Designing a minibinder against a DUF3081 protein

This site asks one small protein to satisfy several kinds of chemistry at once. The target, a DUF3081 domain-containing protein from Thalassotalea, presents greasy and aromatic side chains on helices and strands, next to loops carrying acidic and polar groups. A binder must cover the nonpolar surface without stranding a charge or a hydrogen-bonding group away from water.

Target sequence, possibly one domain of the protein: MQEAIDVKQALRVCNKIMSHGQRLDGAYKLGDLTAQSDYDGYTLTLADHAVTLSIFFHNKHQLDCKRAIELDAFLQKVEKLDKKNFS

Starting binder sequence: SKLAERAAKILEEKEKEFKKLVKLIKEKAKSLENYPELKKKLDKFSDESLKKLREFAKKMDDPEEIQELNIRFLIYMNMLYVLLDELEEKNN

This is the structural model for those sequences.
């Protein structure tokens, strides 16, 4: 699956989830989105119930998703949270 | 406290990685006409990021907050990698 992911947007959203979300089981959750790291602190994960976006060093990423409609819904949630003001 | 000492040790290693990447970005950016402005912004980002990580590590009172330290570190590191990729695109 070829993905055009806005990594800067994803990082901004992870930062918002960590800053304004609820800490739960070693992760942070805000709305339907979860941000977490692996145990060694080298992989950042942004996910909902159906889609997982893993971000590695050097602007590398991997997207795990079974269906395109679920990917679209995930990307809309990310964009919506990126545009939301927390002030 | 013992938790703060463990967090400081983890942070020491991660700060080395962070600073190494900042140095690499500076080495690749030195030839740019806008390098003085870039260096100023990069040094500010570096100083603020490391300060925030150190302050968080000192305030920790829950072992699960080690994961928050990792998440913060990963966010800052990946922001540097995005900048590095943008610099390599401009040099082409």
């Amino acid at each position: 699956m070829q993905e055009a992911i806005d990594v800067k947007q994803a990082l901004r959203v992870c930062n918002k989830i960590m800053s304004h979300g609820q800490r739960l089981d070693g992760a942070y959750k805000l709305g339907d989105l979860t941000a977490q790291s692996d145990y060694d602190g080298y992989t950042l994960t942004l996910a909902d119930h159906a889609v997982t976006l893993s971000i590695f060093f050097h602007n590398k990423h991997q997207l795990d998703c079974k269906r395109a409609i679920e990917l679209d819904a995930f990307l809309q949630k990310v964009e919506k949270l990126d545009k939301k003001n927390f002030s | 406290s013992k938790l703060a000492e463990r967090a400081a040790k983890i942070l020491e290693e991660k700060e080395k990685e962070f600073k190494k990447l900042v140095k690499l970005i500076k080495e690749k950016a030195k030839s740019l006409e806008n390098y003085p402005e870039l260096k100023k912004k990069l040094d500010k980002f570096s100083d603020e990021s490391l300060k925030k990580l150190r302050e968080f590590a000192k305030k920790m009172d829950d072992p699960e907050e080690i994961q928050e330290l990792n998440i913060r570190f990963l966010i800052y590191m990946n922001m540097l990698y995005v900048l590095l990729d943008e610099l390599e695109e401009k040099n082409n």

The binder has 92 residues and meets the target mainly through its third helix. Every structure and outcome here is computed, by comparing predicted interfaces, and none is measured. All swaps are in the binder, and each mutant is made from and compared with the working design, meaning the best so far.

Mutant 1. Binder N70, in helix 3, rests against the target's loop residue G41, while L84 in the same helix makes no steady target contact. Could N70->M with L84->M give a tighter predicted hold? Result: No, the predicted hold stays similar, and neither swap is kept. M70 still rests on G41, and M84 finds no partner. Binder Q67 loses its hydrogen bond to target S37, and binder E64 comes near the like-charged target D25. Together, the methionines seem tolerated without adding anything useful.

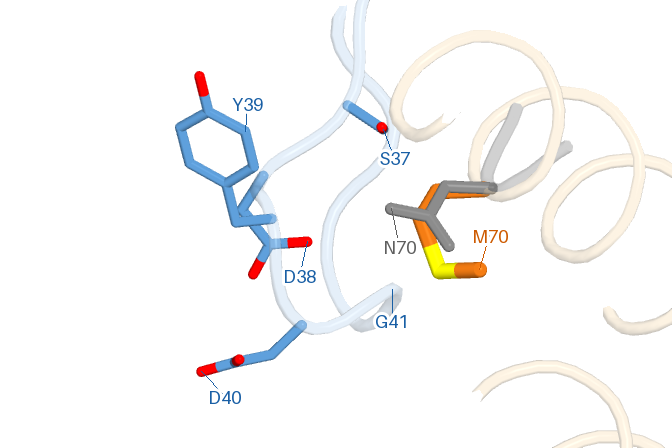
N70->M near target S37, D38, Y39, D40 and G41, with the old side chain in gray, the new one in orange and target residues in blue. In every panel, a dashed line is a polar contact in that particular model; the discussion ignores those that don't recur across predictions.

Mutant 2. The swap N70->R puts a long, positive side chain where asparagine meets target G41. Would dropping it from the panel mean missing a better predicted binder? Result: No, drop it; predicted binding declines. The model cannot place this mutant with confidence. Since methionine was accommodated, length alone is an unlikely cause, and the charged tip may fit poorly against this loop.

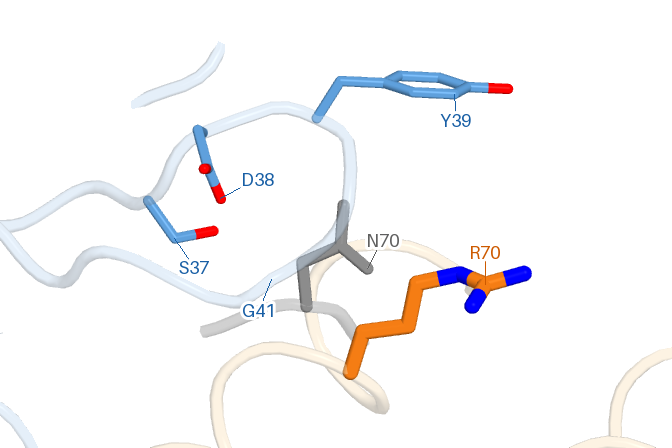
N70->R beside target S37, D38, Y39 and G41.

Mutant 3. Binder L84 lies late in helix 3 and has no lasting contact with the target. What happens to predicted binding with L84->P? Result: Binding probably deteriorates, and no reliable pose emerges. Proline lacks the backbone NH that a helix needs, so it may distort the stretch that presents binder Y81, D85 and E86 to the target.

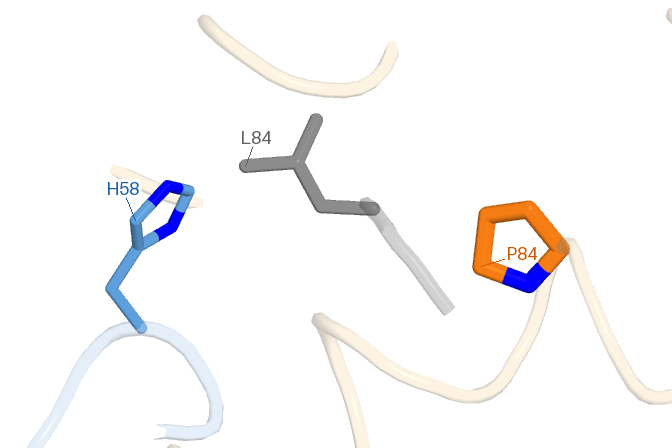
L84->P near target H58, with the mutant overlaid on the earlier design's pose.

Mutant 4. Binder I71, in helix 3, packs against target M18, Y28, Q36, S37 and L44. Does I71->A represent an improvement in predicted binding? Result: No, it is predicted to be neither better nor worse, and is not kept. A71 reaches only M18. Binder Q67, N70 and I75 pick up target Y39, D40 and L44 respectively, while binder E65 loses its salt bridge to target R23. The neighbors may be compensating, or isoleucine may contribute less than its contacts suggest.

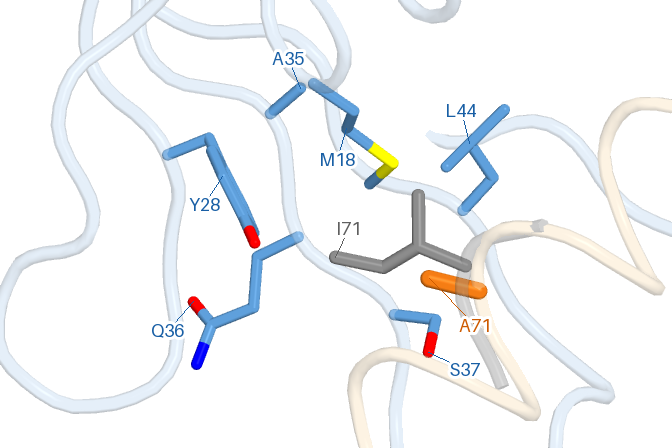
I71->A among target M18, Y28, A35, Q36, S37 and L44.

Mutant 5. Binder L74, in the middle of helix 3, lies against target G41, Y42, T43, L44 and F57. Would L74->Q likely compromise the predicted hold? Result: Yes, the hold is expected to weaken, and the pose becomes uncertain. Glutamine is about the size of leucine, but its amide would probably give up water without finding good partners beside L44 and F57.

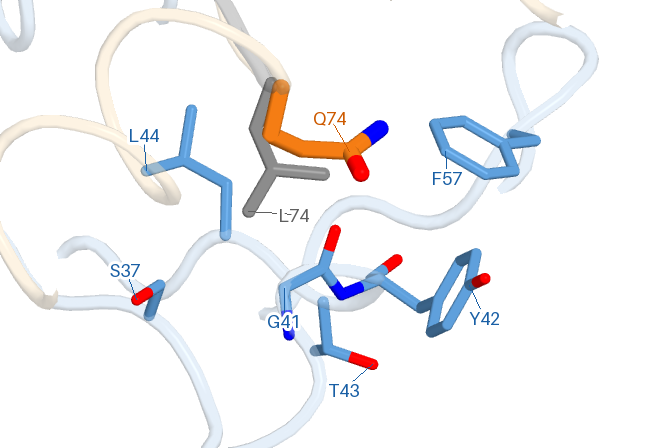
L74->Q overlaid on the earlier design's pose, with target G41, Y42, T43, L44 and F57.

Mutant 6. Early in helix 3, binder Q67 touches target G26 and hydrogen-bonds to S37, while binder E68 packs on target M18 and Y28 and hydrogen-bonds to the latter. Could Q67->E with E68->R tighten the predicted hold? Result: No, the predicted hold is looser, with no dependable pose. E67 might be repelled by target D38, and R68 by target R23, but the effects of the two swaps cannot be separated.

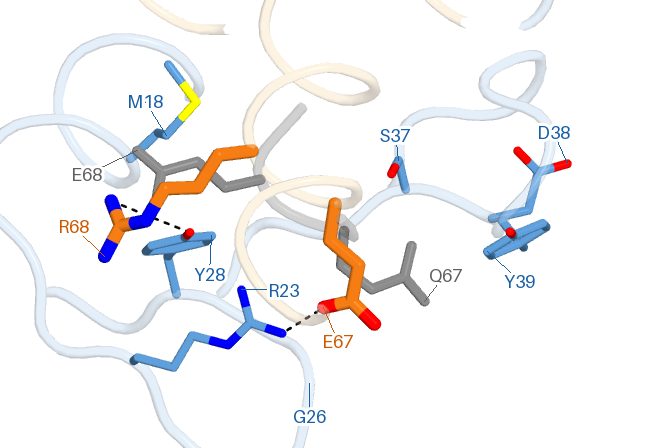
Q67->E and E68->R with target M18, R23, G26, Y28, S37 and D38.

Mutant 7. Binder N78, in helix 3, touches L11 on a target helix. Would leaving out N78->W mean missing a better predicted binder? Result: No, it can go, since predicted binding declines. The mutant has no convincing placement on the target. A greasy ring might seem to suit leucine, but tryptophan is probably too large for the space.

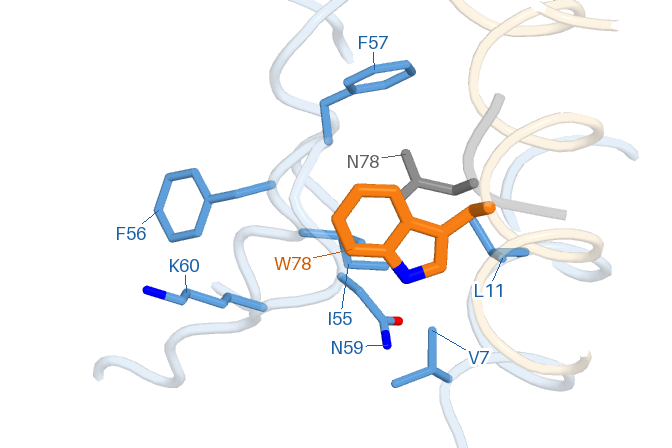
N78->W near target V7, L11, I55, F56 and F57.

Mutant 8. Binder R72, in helix 3, lies against target M18. What happens to predicted binding with R72->K? Result: Binding probably stays level, and arginine is retained. K72 makes the same contact with M18. Both residues offer a hydrocarbon stem with a positive tip, which plausibly makes them interchangeable here.

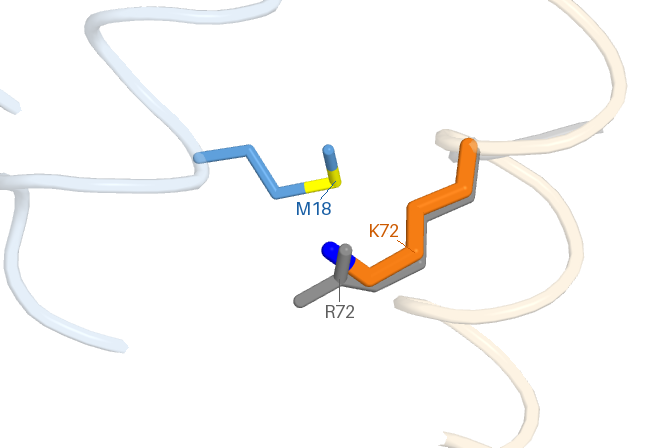
R72->K beside target M18.

Mutant 9. The swap L74->K replaces the leucine that covers target G41 through L44 and F57. Is this an improvement in predicted binding? Result: No, the prediction is a regression, and the binder's position is left unresolved. Lysine's stem is greasy, but its charge would be costly to bury. As with glutamine, the likely problem is a polar tip on a largely nonpolar patch.

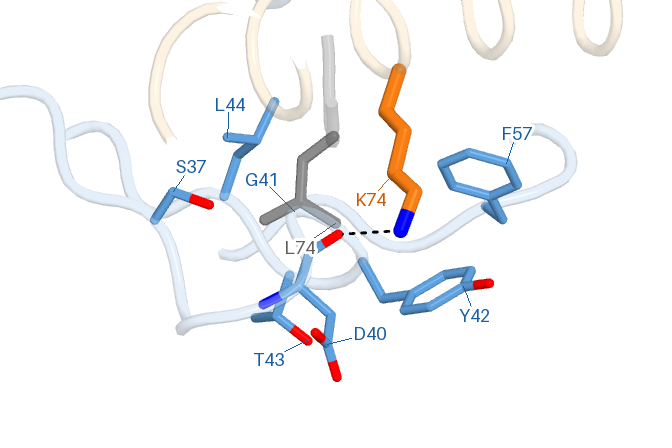
L74->K with target G41, Y42, T43, L44 and F57.

Mutant 10. Binder V82, late in helix 3, packs against K8 on a target helix. Would V82->H likely compromise the predicted hold? Result: Yes, the modelled hold suffers, and no trustworthy pose is found. Valine can sit snugly along a lysine's stem, whereas the larger, more polar histidine ring may crowd it.

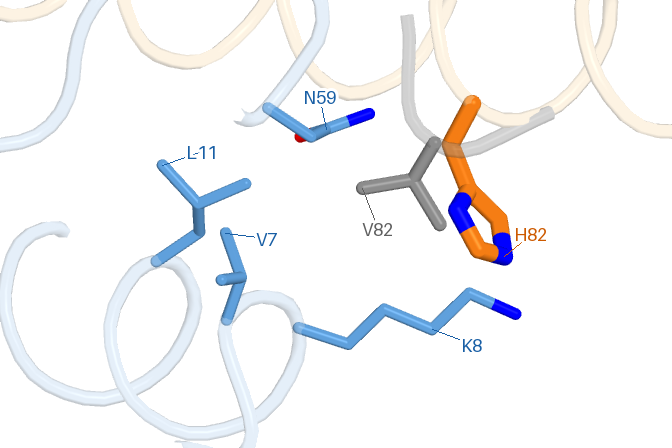
V82->H near target V7, K8, L11 and N59.

Mutant 11. Binder E17, in helix 1, hydrogen-bonds to target Y42, and binder I71 sits among target M18, Y28, Q36, S37 and L44. Could E17->V with I71->M give a tighter predicted hold? Result: No, a looser one is predicted, and the pose is in doubt. Valine cannot make the hydrogen bond, and methionine changes the shape at position 71. Either swap, or both, could be responsible.

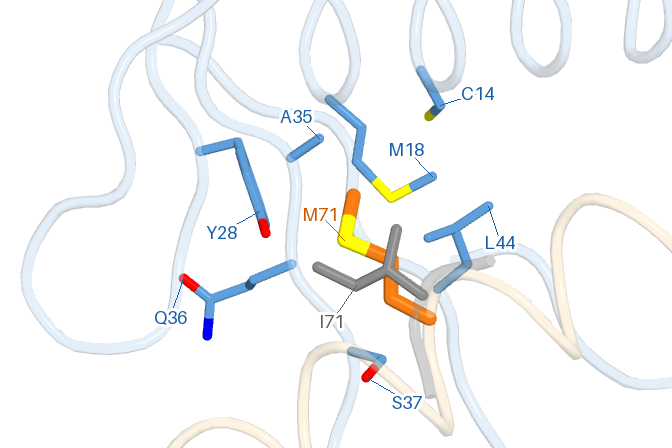
I71->M among target C14, M18, Y28, A35, Q36, S37 and L44.

Mutant 12. Binder I25, in helix 1, makes no steady contact with the target. Would dropping I25->N mean missing a better predicted binder? Result: Yes, keep it; it is predicted to bind better and becomes the working design. N25 has no steady target contact either, but in helix 3, binder N78 gains target F57, M79 gains target L11 and V82 gains target V7. A shift in how the binder's helices pack might be responsible, though the contacts do not show how.

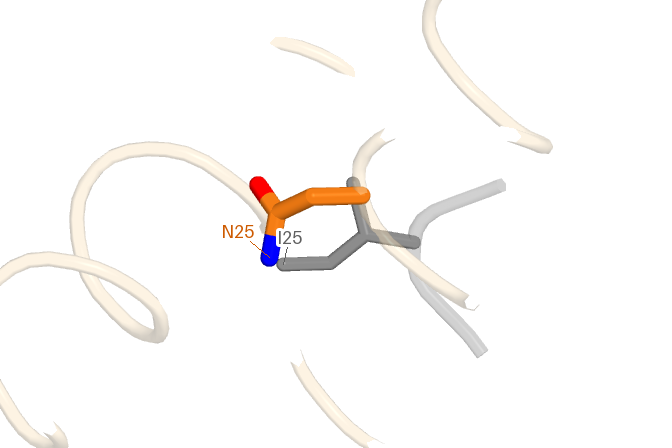
I25->N, with no target residue close enough to be drawn.

Mutant 13. In the working design, binder R72 touches target M18, and binder L74 covers target S37, G41 through L44 and F57. What happens to predicted binding with R72->K and L74->Q together? Result: Binding probably deteriorates sharply, and the model settles on no firm pose. In the starting design, R72->K alone was neutral and L74->Q alone was harmful, so the glutamine is the likelier cause.

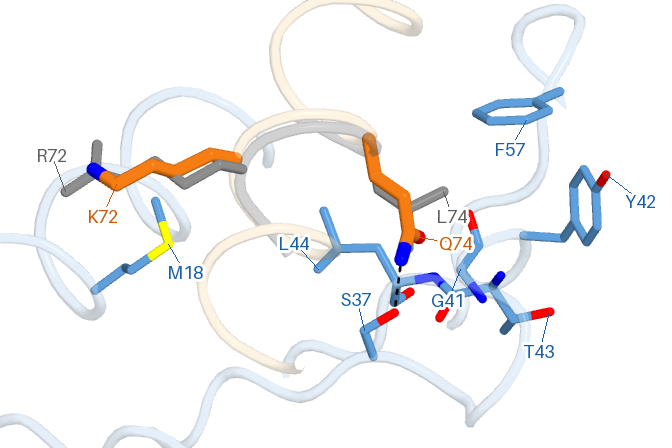
L74->Q and R72->K with target M18, S37, G41, Y42, L44 and F57.

Mutant 14. Binder E17 now only grazes target Y42. Does E17->Y represent an improvement in predicted binding? Result: No, a large regression is predicted. Y17 packs on target F57 and binder Y81 gains target N59, but binder N78 loses F57 and binder L74 loses target S37. The new ring may compete with helix 3 for F57, trading away better packing than it supplies.

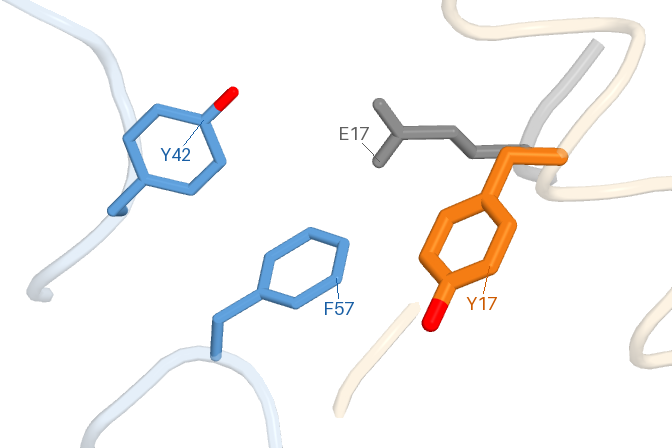
E17->Y beside target Y42 and F57.

Mutant 15. Binder E86, near the end of helix 3, forms a salt bridge with target K8. Would E86->D likely compromise the predicted hold? Result: Yes, the predicted hold weakens greatly, with no secure pose. Aspartate keeps the charge but is a methylene shorter, so it may fail to reach K8. It is also less favorable in a helix than glutamate.

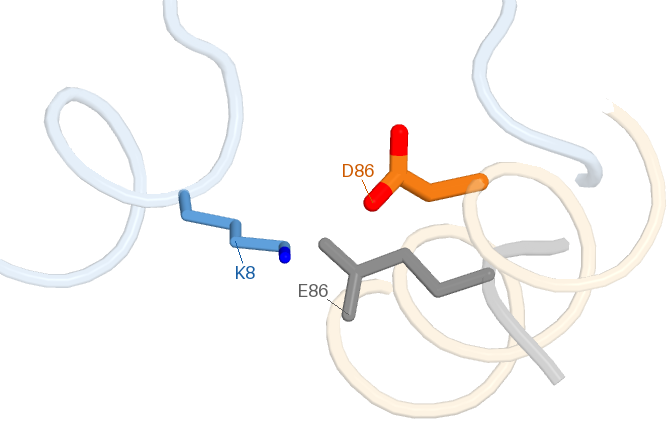
E86->D beside target K8.

Mutant 16. Binder Y81, in helix 3, packs against target F57 and H58, where a strand runs into a loop. Could Y81->N give a tighter predicted hold? Result: No, the predicted hold is far looser, and the mutant cannot be placed reliably. A small amide probably cannot replace the broad surface that tyrosine offers these rings.

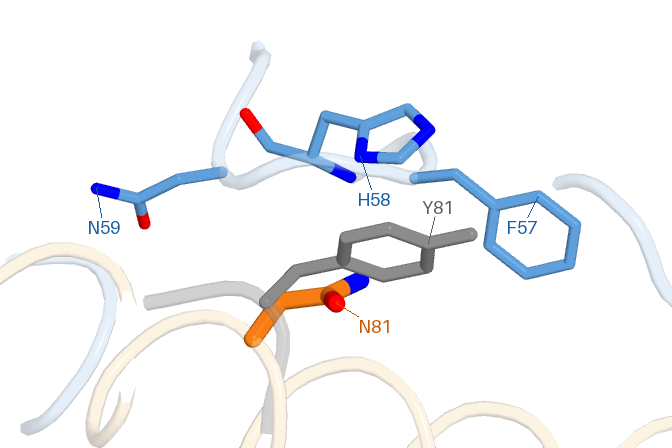
Y81->N near target F57, H58 and N59.

Mutant 17. In the working design, binder I71 contacts target M18, Q36 and S37. Would dropping I71->L mean missing a better predicted binder? Result: Yes, keep it; predicted binding is far better, and this becomes the working design. L71 packs on the target's strand residues Y28, A35 and Q36. Binder E68 leaves target M18, touches G26 and forms a salt bridge with target R23, while binder D62 loses its own bridge to R23. Binder Q67 trades a hydrogen bond with target S37 for packing. Leucine branches farther from the backbone than isoleucine and may seat better on the strands. Since alanine was about level with isoleucine, shape seems to matter more than bulk.

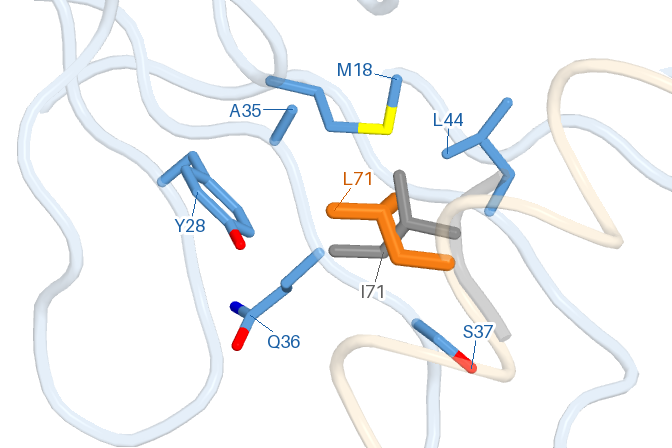
I71->L among target M18, Y28, A35, Q36, S37 and L44.

Mutant 18. With N25 and L71 in place, binder N70 still rests on target G41. What happens to predicted binding with N70->R in this setting? Result: Binding probably deteriorates badly. R70 keeps the G41 contact, and binder E65 touches target R23. Binder Q67, however, leaves target G26 and S37 and hydrogen-bonds to the backbone of D38 and Y39. That shift may be costly, although the contacts do not clearly explain so large a drop. Arginine fares poorly in both settings despite the nearby acidic target loop.

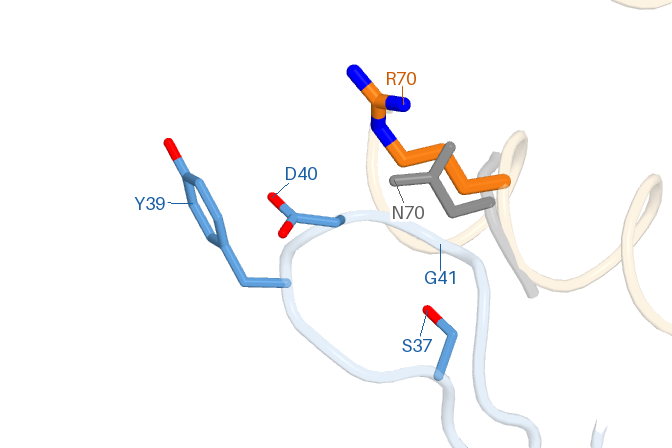
N70->R beside target S37, Y39, D40 and G41.

Mutant 19. Binder D47, in helix 2, has no steady target contact. Binder E64, at the start of helix 3, hydrogen-bonds to the backbone of target G26 and lies against the like-charged target D25. Does D47->N with E64->R represent an improvement in predicted binding? Result: Yes, an improvement is predicted, and both swaps are kept. N47 remains uninvolved, while R64 forms a salt bridge with D25 in place of the old contacts. Turning repulsion into attraction is a plausible reason, but neither swap is tested alone.

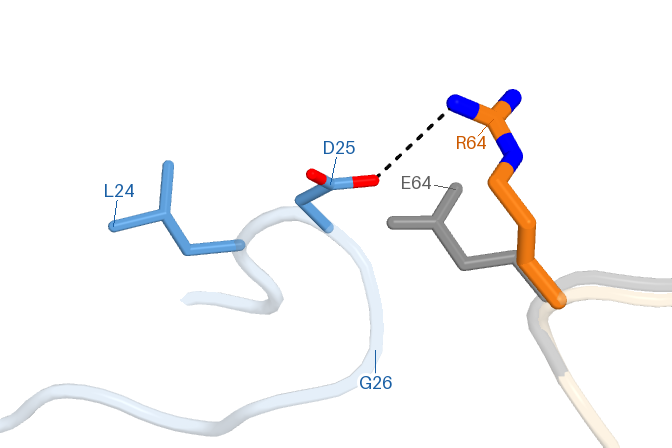
E64->R near target L24, D25 and G26.

The best design overall is mutant 19, which carries I25->N, D47->N, E64->R and I71->L. It has a confidently modelled interface and is predicted to bind far better than the starting design.

Final binder sequence: SKLAERAAKILEEKEKEFKKLVKLNKEKAKSLENYPELKKKLDKFSNESLKKLREFAKKMDDPREIQELNLRFLIYMNMLYVLLDELEEKNN

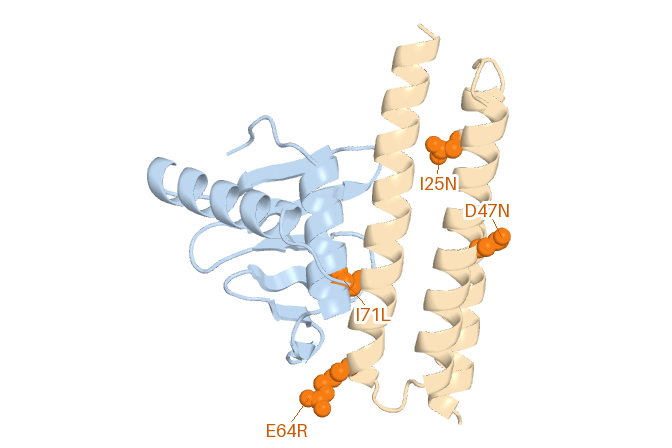
The whole final complex, with the target in pale blue, the binder in pale orange and the side chains that differ from the start as orange spheres.

The predictions favor a binder that lays one intact helix across this site, with a largely nonpolar middle. They favor leucine at binder 71 against target Y28, A35 and Q36, leucine at 74 over target L44 and F57, and tyrosine at 81 against target F57 and H58. Binder I75 and M79 add packing on the target's helix, while positions 78 and 82 appear to need compact side chains. Position 72 accepts arginine or lysine beside target M18.

At the ends of that helix, the favored design pairs opposite charges: binder R64 with target D25, binder E65 and E68 with target R23, and binder E86, where glutamate beats aspartate, with target K8. Binder Q67, N70 and D85 supply hydrogen bonds to target S37, Y39 and N59 respectively. Away from the interface, asparagine is favored at binder 25, for reasons that remain unclear.

The predictions argue against a polar or charged residue at binder 74, arginine at 70, a small amide at 81, bulky rings at 17, 78 or 82, and proline at 84 within the binding helix.